Antibody substitutions at the Cmr5 interface

The target is the CRISPR type III-B/RAMP module-associated protein Cmr5, from the TACK group.

Target sequence: MEIVKAVLENNYKYFYSQIKSETSYRNIHEILATILDTAEGMNPNDAISFLKKQLPRVYVIIEYQNARGQIYNGLRDLLINVINELLSANASNIKDLIRNARLLIDSLAVIAKEVG

Starting antibody Fv, numbered sequentially along each chain: VH: EVQLLESGGGLVQPGGSLRLSCAASGFTFSDFDMSWVRQAPGKGLEWVSSIDANGGNSYYADSVKGRFTISRDNSKNTLYLQMNSLRAEDTAVYYCARQASLLDFDPSNVPVWGQGTTVTVSS VL: QAVLTQPASLSASPGASASLTCTLRSGFEVPVYYVYWYQQKPGSPPQYLLRYFADSAKQQGSGVPSRFSGSKDASANAGILLISGLQSEDEADYYCMIWHRGRLVFGGGTKLTVL

A model of the two together, with the target as the first chain:
Amino acid sequence: MEIVKAVLENNYKYFYSQIKSETSYRNIHEILATILDTAEGMNPNDAISFLKKQLPRVYVIIEYQNARGQIYNGLRDLLINVINELLSANASNIKDLIRNARLLIDSLAVIAKEVG
Amino acid sequence: EVQLLESGGGLVQPGGSLRLSCAASGFTFSDFDMSWVRQAPGKGLEWVSSIDANGGNSYYADSVKGRFTISRDNSKNTLYLQMNSLRAEDTAVYYCARQASLLDFDPSNVPVWGQGTTVTVSS
Amino acid sequence: QAVLTQPASLSASPGASASLTCTLRSGFEVPVYYVYWYQQKPGSPPQYLLRYFADSAKQQGSGVPSRFSGSKDASANAGILLISGLQSEDEADYYCMIWHRGRLVFGGGTKLTVL
Repeated sequence: MEIVKAVLENNYKYFYSQIKSETSYRNIHEILATILDTAEGMNPNDAISFLKKQLPRVYVIIEYQNARGQIYNGLRDLLINVINELLSANASNIKDLIRNARLLIDSLAVIAKEVG
Repeated sequence: EVQLLESGGGLVQPGGSLRLSCAASGFTFSDFDMSWVRQAPGKGLEWVSSIDANGGNSYYADSVKGRFTISRDNSKNTLYLQMNSLRAEDTAVYYCARQASLLDFDPSNVPVWGQGTTVTVSS
Repeated sequence: QAVLTQPASLSASPGASASLTCTLRSGFEVPVYYVYWYQQKPGSPPQYLLRYFADSAKQQGSGVPSRFSGSKDASANAGILLISGLQSEDEADYYCMIWHRGRLVFGGGTKLTVL
């Protein structure tokens, strides 16, 4: 709940400015959401191993889209920080980190819809 | 009560080596990322190195990369910093620090600092 | 590289308020970071005060008085530590910090004098 309000209420205008278009964000959102939903269904140790295998390619996609001007620096850095935190997860916190990461990227998707 | 206690500092000549230790207590050490942060006399805080809770990834400031190695032994609740090829500019108080996570909203997920151990590199 | 800049010193009277700024270098966006604040008194290690991402995403350190609060000035690309009702024990060095791409980035620190 805290992160959802931080994005949609406290920082709505800022994140609206950081999203070039619904389409530019949707591609990254769909990839991340699929990975997080898959990891959510795993036991903690398997989820950690899965994320370590999958998230590096998302990292590259985010940097590439930023270099092409498809996502702006603020969105890039936020998403990269989320990825780095997931990659540093342990068995006791991985489920909460997955849930909170999912909420964060979904909150941005709501804003992306309004950007159009 | 969460505590971090550093040891292993001392006086060493340039080019020498030291190994710092940080004993952790009062929390589940293996749940937390850990860092070393240093402070030269009369100067500000400078990040040195960090290591993931599970020991999978380590990160280093450019000024120490290749010379310092961070490690941890979760069975002994201990963080280490191996410092090789020491230089005068490495002179500082070295703090052990527990990191907090961006996405973990548990109230106990807060940064914690040790008392520091002093390293003096002098010819 | 991400760089945090703080004024070297600040003075304020007892009972007044002090506003300590922590400016992030152009090219990096303060709204997407938790800004951490630490207090350090002479001869002691730094102590965690609080962190601030947004009004709904912030944390006060244990035992830290409510007169310490965090905020941001997005137009100045800065985090802010506000200390209201200044007391003589608030005289200390104050550091800000962000976590950026696996690295901790500290500001240079502000020496707060209460006179």

All structures and outcomes described here are computed predictions, not measurements.

Q: With the starting design as the reference, what does light-chain p.Arg101Trp in CDR-L3 do?

A: It is predicted to weaken binding greatly. The arginine forms salt bridges with target Glu63 and Asp77 and rests against Ile80, despite the like charge of target Arg76 nearby. The variant cannot be placed reliably, possibly because a bulky, neutral ring cannot replace those charge pairs.

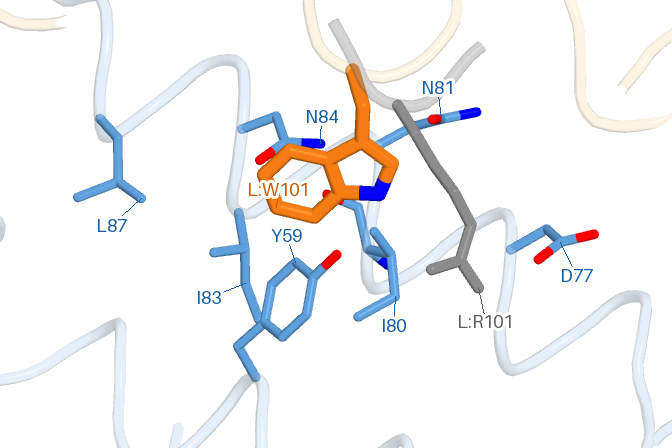
Light-chain p.Arg101Trp overlaid on the earlier pose, with the old side chain gray, the new one orange and target residues, including Asp77 and Ile80, blue. Dashes in these pictures mark polar contacts in a single prediction; the text follows the consensus of the predictions, so the two can differ.

Q: How does heavy-chain p.Asp104Lys + p.Asn109Asp in CDR-H3 fare?

A: It comes out ahead in the prediction and becomes the reference. Heavy-chain Asp104 only grazes target Glu85, Asn93 and Leu97, whereas the lysine packs against Leu97, as heavy-chain Leu103 now does too. Position 109 makes no lasting contact either way. Removing an acid near target Glu85 may help, but neither substitution is tested alone.

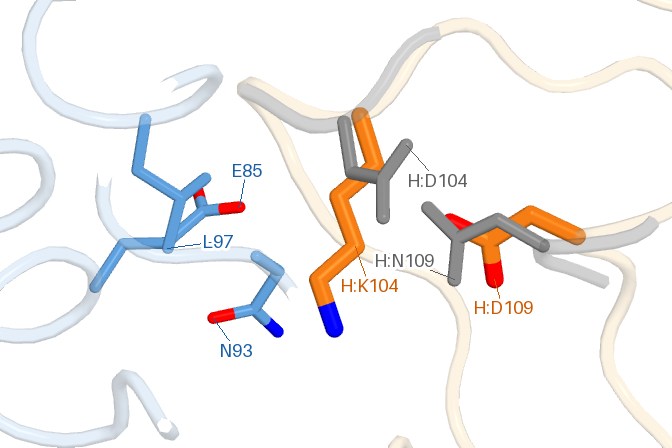
Heavy-chain p.Asp104Lys + p.Asn109Asp, with target Glu85, Asn93 and Leu97.

Q: What follows from heavy-chain p.Asp31Ser in CDR-H1?

A: The variant underperforms in silico. Aspartate hydrogen-bonds to target Asn90 and Ser92, while serine keeps only the Ser92 bond, perhaps for lack of reach. Heavy-chain Phe105 also loses its packing against target Glu2.

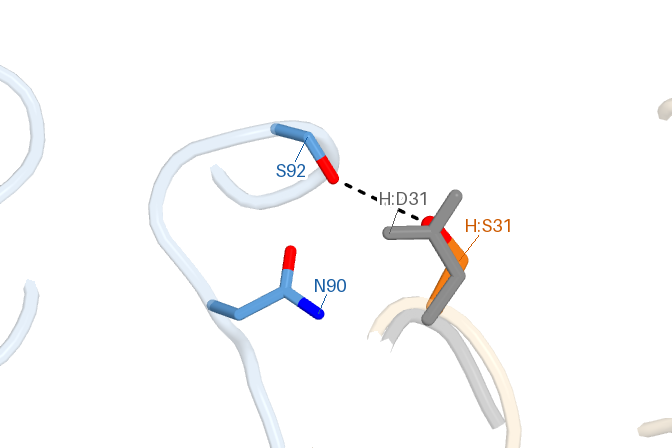
Heavy-chain p.Asp31Ser, with target Asn90 and Ser92.

Q: What is the effect of heavy-chain p.Asn54Val in CDR-H2?

A: It is predicted to impair binding. Where a target helix ends, the asparagine hydrogen-bonds to the backbone of Leu87, Ser88 and Ala89. Valine has no polar side-chain group and makes no steady contact, a loss that new light-chain hydrogen bonds apparently do not offset.

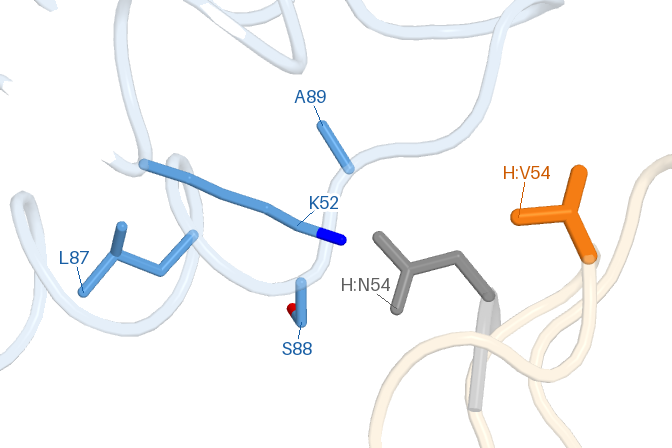
Heavy-chain p.Asn54Val, with target Leu87, Ser88 and Ala89.

Q: How does heavy-chain p.Leu103Arg + light-chain p.Arg101Ala compare with the reference?

A: It comes out far behind in the prediction, with no dependable placement. In the reference, this CDR-H3 leucine nestles among target Glu85, Leu97, Asn100 and Ala101. A long, charged side chain may fit poorly there, and alanine cannot form the light-chain salt bridges. Either change could be responsible.

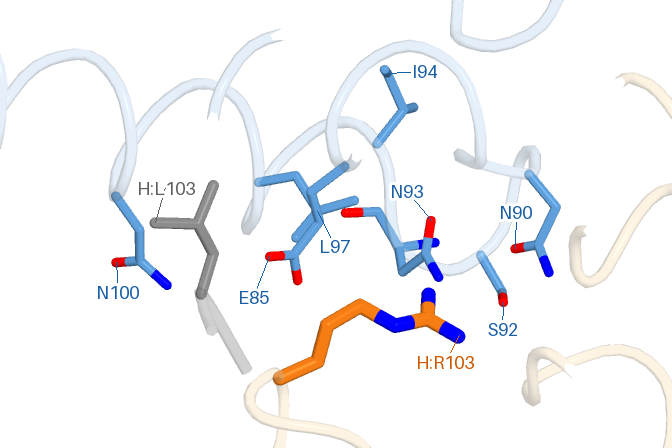
Heavy-chain p.Leu103Arg overlaid on the earlier pose, with target Glu85, Leu97 and Asn100.

Q: What happens with heavy-chain p.Asn54Tyr?

A: Binding is predicted to weaken sharply. Tyrosine lies against target Ile48 and gives up the backbone bonds at the helix end, while light-chain Arg101 loses its packing on target Ile80. The ring is probably too large to sit where the compact amide does.

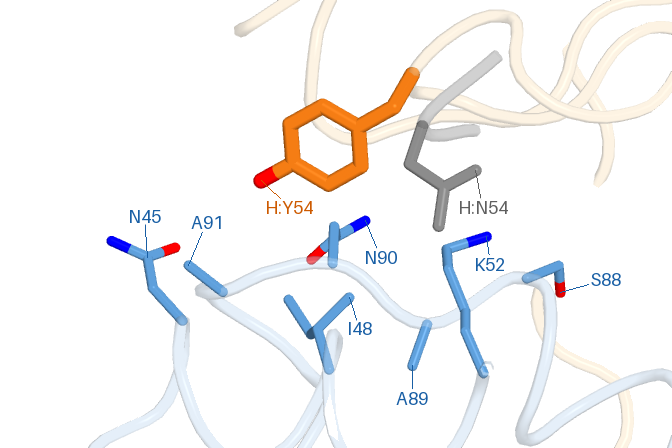
Heavy-chain p.Asn54Tyr, with target Ile48, Ser88 and Ala89.

Q: Where does heavy-chain p.Leu103Ile + light-chain p.Arg101Gln land?

A: It underperforms badly in silico, and its position on the target is uncertain. Isoleucine stays hydrophobic but branches nearer the backbone, which might disturb packing around target Ala101. Glutamine lacks the charge to pair with target Glu63 and Asp77. This round cannot separate the two effects.

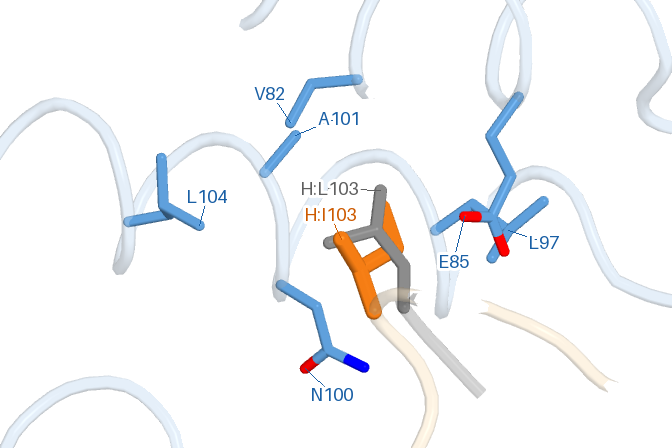
Heavy-chain p.Leu103Ile, with target Glu85, Leu97, Asn100 and Ala101.

Q: What does light-chain p.Phe53Val in CDR-L2 do?

A: It is predicted to impair binding severely. Phenylalanine lies against Ile3 and Ala6 near the target's N-terminus. Valine may be too short to cover this hydrophobic patch, though the variant gives no trustworthy complex to inspect.

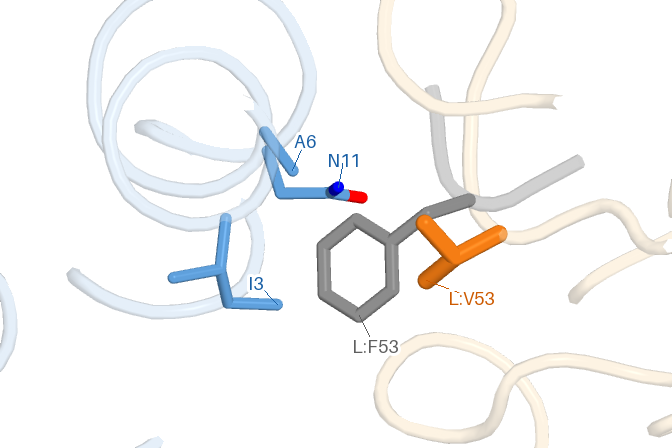
Light-chain p.Phe53Val, with target Ile3, Ala6 and Asn11.

Q: How does heavy-chain p.Asp31Asn + p.Asp33Lys in CDR-H1 perform?

A: It comes out about level in the prediction and is not kept. Asparagine preserves the hydrogen bonds to target Asn90 and Ser92, suggesting that they need no charge. Heavy-chain Asp33 only brushes target Ser88, and the lysine finds no steady partner.

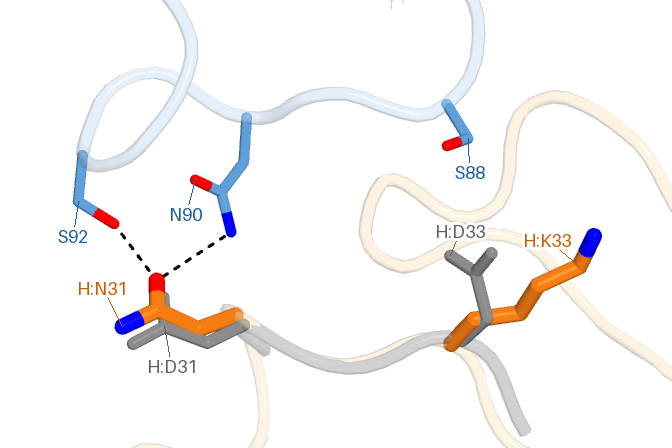
Heavy-chain p.Asp31Asn + p.Asp33Lys, with target Ser88, Asn90 and Ser92.

Q: What comes of heavy-chain p.Ser101Lys in CDR-H3?

A: Predicted binding is about unchanged, so the reference stays. Serine hydrogen-bonds to target Glu85, whereas lysine lies along that residue and bonds to target Ser88. Heavy-chain Asn54 meanwhile loses its bond to the Ser88 backbone, so gains and losses may cancel.

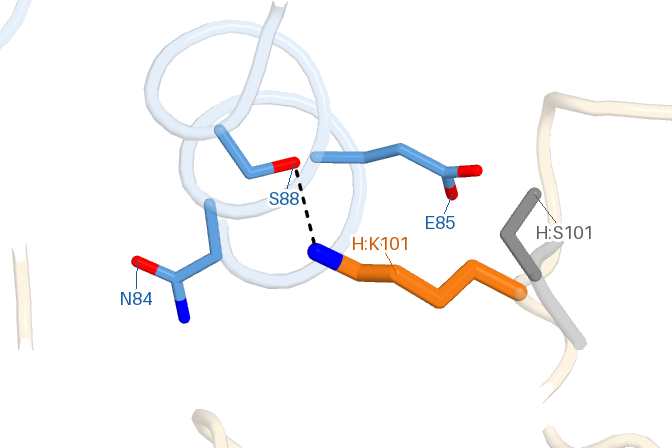
Heavy-chain p.Ser101Lys, with target Asn84, Glu85 and Ser88.

Q: What is the effect of light-chain p.His100Asp in CDR-L3?

A: It is predicted to improve binding and is carried forward. Histidine scarcely reaches target Asp77 and Asn81, while aspartate, a good acceptor, hydrogen-bonds to Asn81. Light-chain Glu29 also gains a bond to target Gln18. These gains seem to outweigh the lost salt bridge between light-chain Arg101 and target Glu63.

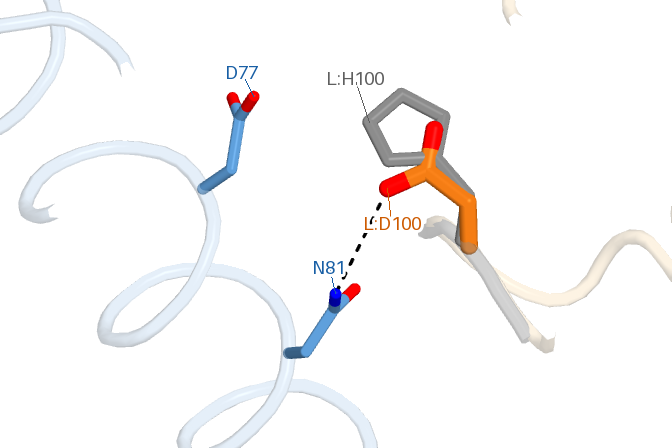
Light-chain p.His100Asp, with target Asp77 and Asn81.

Q: How does heavy-chain p.Asn54Gly + light-chain p.Arg101Lys fare?

A: This pair falls far behind in the prediction. Lysine retains the arginine's contacts with target Asp77, Ile80 and Asn81, but glycine loses the bonds at the helix end and merely skims target Ser88. That points toward the glycine, although neither substitution is isolated.

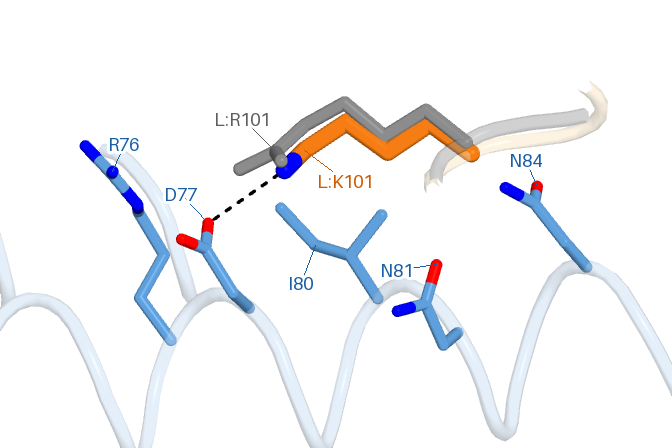
Light-chain p.Arg101Lys, with target Arg76, Asp77, Ile80 and Asn81.

Q: What happens with light-chain p.Phe53Tyr?

A: In silico, it underperforms by a wide margin. Both rings rest on target Ile3 and Ala6, so local contacts do not explain the result. The added hydroxyl may suit this nonpolar patch poorly, and the heavy chain loses hydrogen bonds to target Leu87, Asn90 and Asn93.

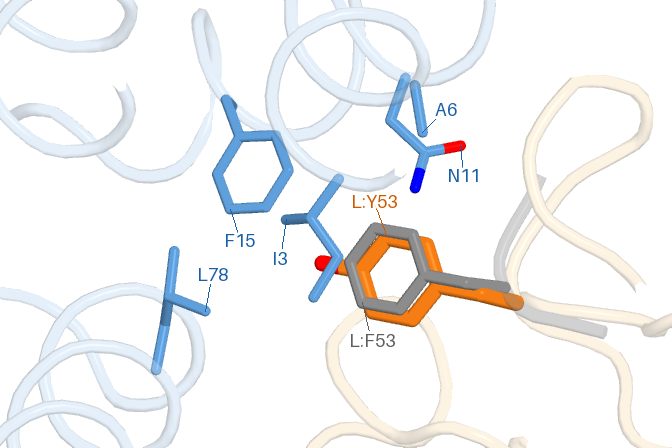
Light-chain p.Phe53Tyr, with target Ile3, Ala6, Phe15 and Leu78.

Q: What follows from light-chain p.Trp99Gln in CDR-L3?

A: The variant outperforms the reference in silico and replaces it. Tryptophan packs against target Asn81 and Asn84, whereas glutamine hardly meets Asn81, so its own contacts do not explain the gain. Target Asn90 trades a hydrogen bond with heavy-chain Asp31 for one with the backbone of heavy-chain Ala53. Shedding bulk may let the antibody settle differently.

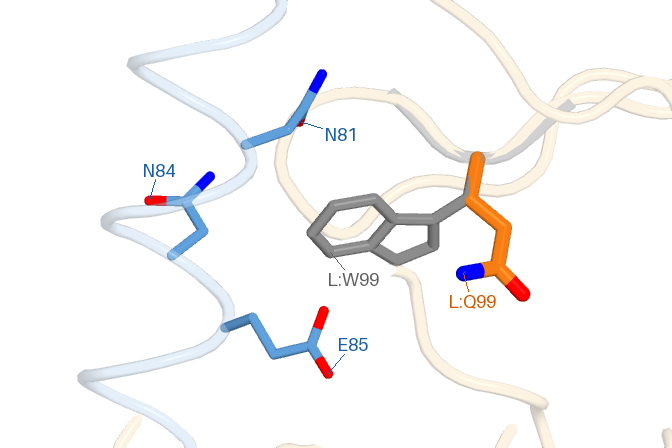
Light-chain p.Trp99Gln, with target Asn81, Asn84 and Glu85.

The best design overall carries heavy-chain p.Asp104Lys + p.Asn109Asp and light-chain p.Trp99Gln + p.His100Asp, and it comes out far ahead of the start in the prediction.

Final sequence: VH: EVQLLESGGGLVQPGGSLRLSCAASGFTFSDFDMSWVRQAPGKGLEWVSSIDANGGNSYYADSVKGRFTISRDNSKNTLYLQMNSLRAEDTAVYYCARQASLLKFDPSDVPVWGQGTTVTVSS VL: QAVLTQPASLSASPGASASLTCTLRSGFEVPVYYVYWYQQKPGSPPQYLLRYFADSAKQQGSGVPSRFSGSKDASANAGILLISGLQSEDEADYYCMIQDRGRLVFGGGTKLTVL

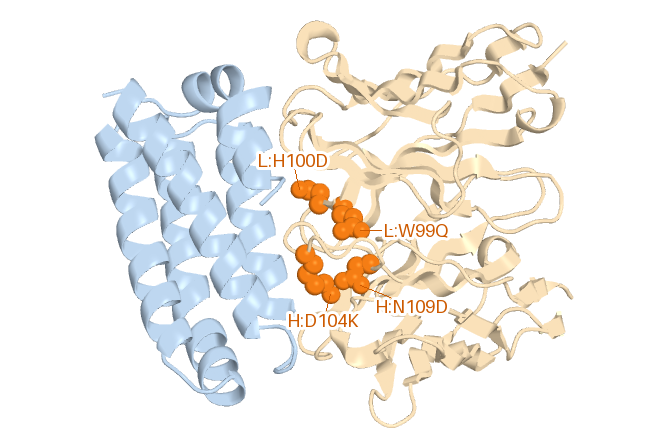
The final complex, with the target pale blue, the binder pale orange and side chains that differ from the start as orange spheres.

In the heavy chain, the predictions favor a compact amide at 54 for the backbone of target Leu87 to Ala89, and aspartate or possibly asparagine at 31 beside target Ser92. Heavy-chain positions 101 to 103 hold target Glu85, with serine or lysine tolerated at 101 and leucine best retained at 103, though it is only replaced in paired substitutions. Heavy-chain Lys104 and Asp109 are favored together.

In the light chain, they favor phenylalanine at 53 for target Ile3 and Ala6, glutamine over tryptophan at 99, aspartate at 100 for target Asn81, and a long, positive side chain at 101 for target Asp77 and Ile80. They argue against neutral residues at light-chain 101, valine or tyrosine at light-chain 53, and valine, tyrosine or probably glycine at heavy-chain 54.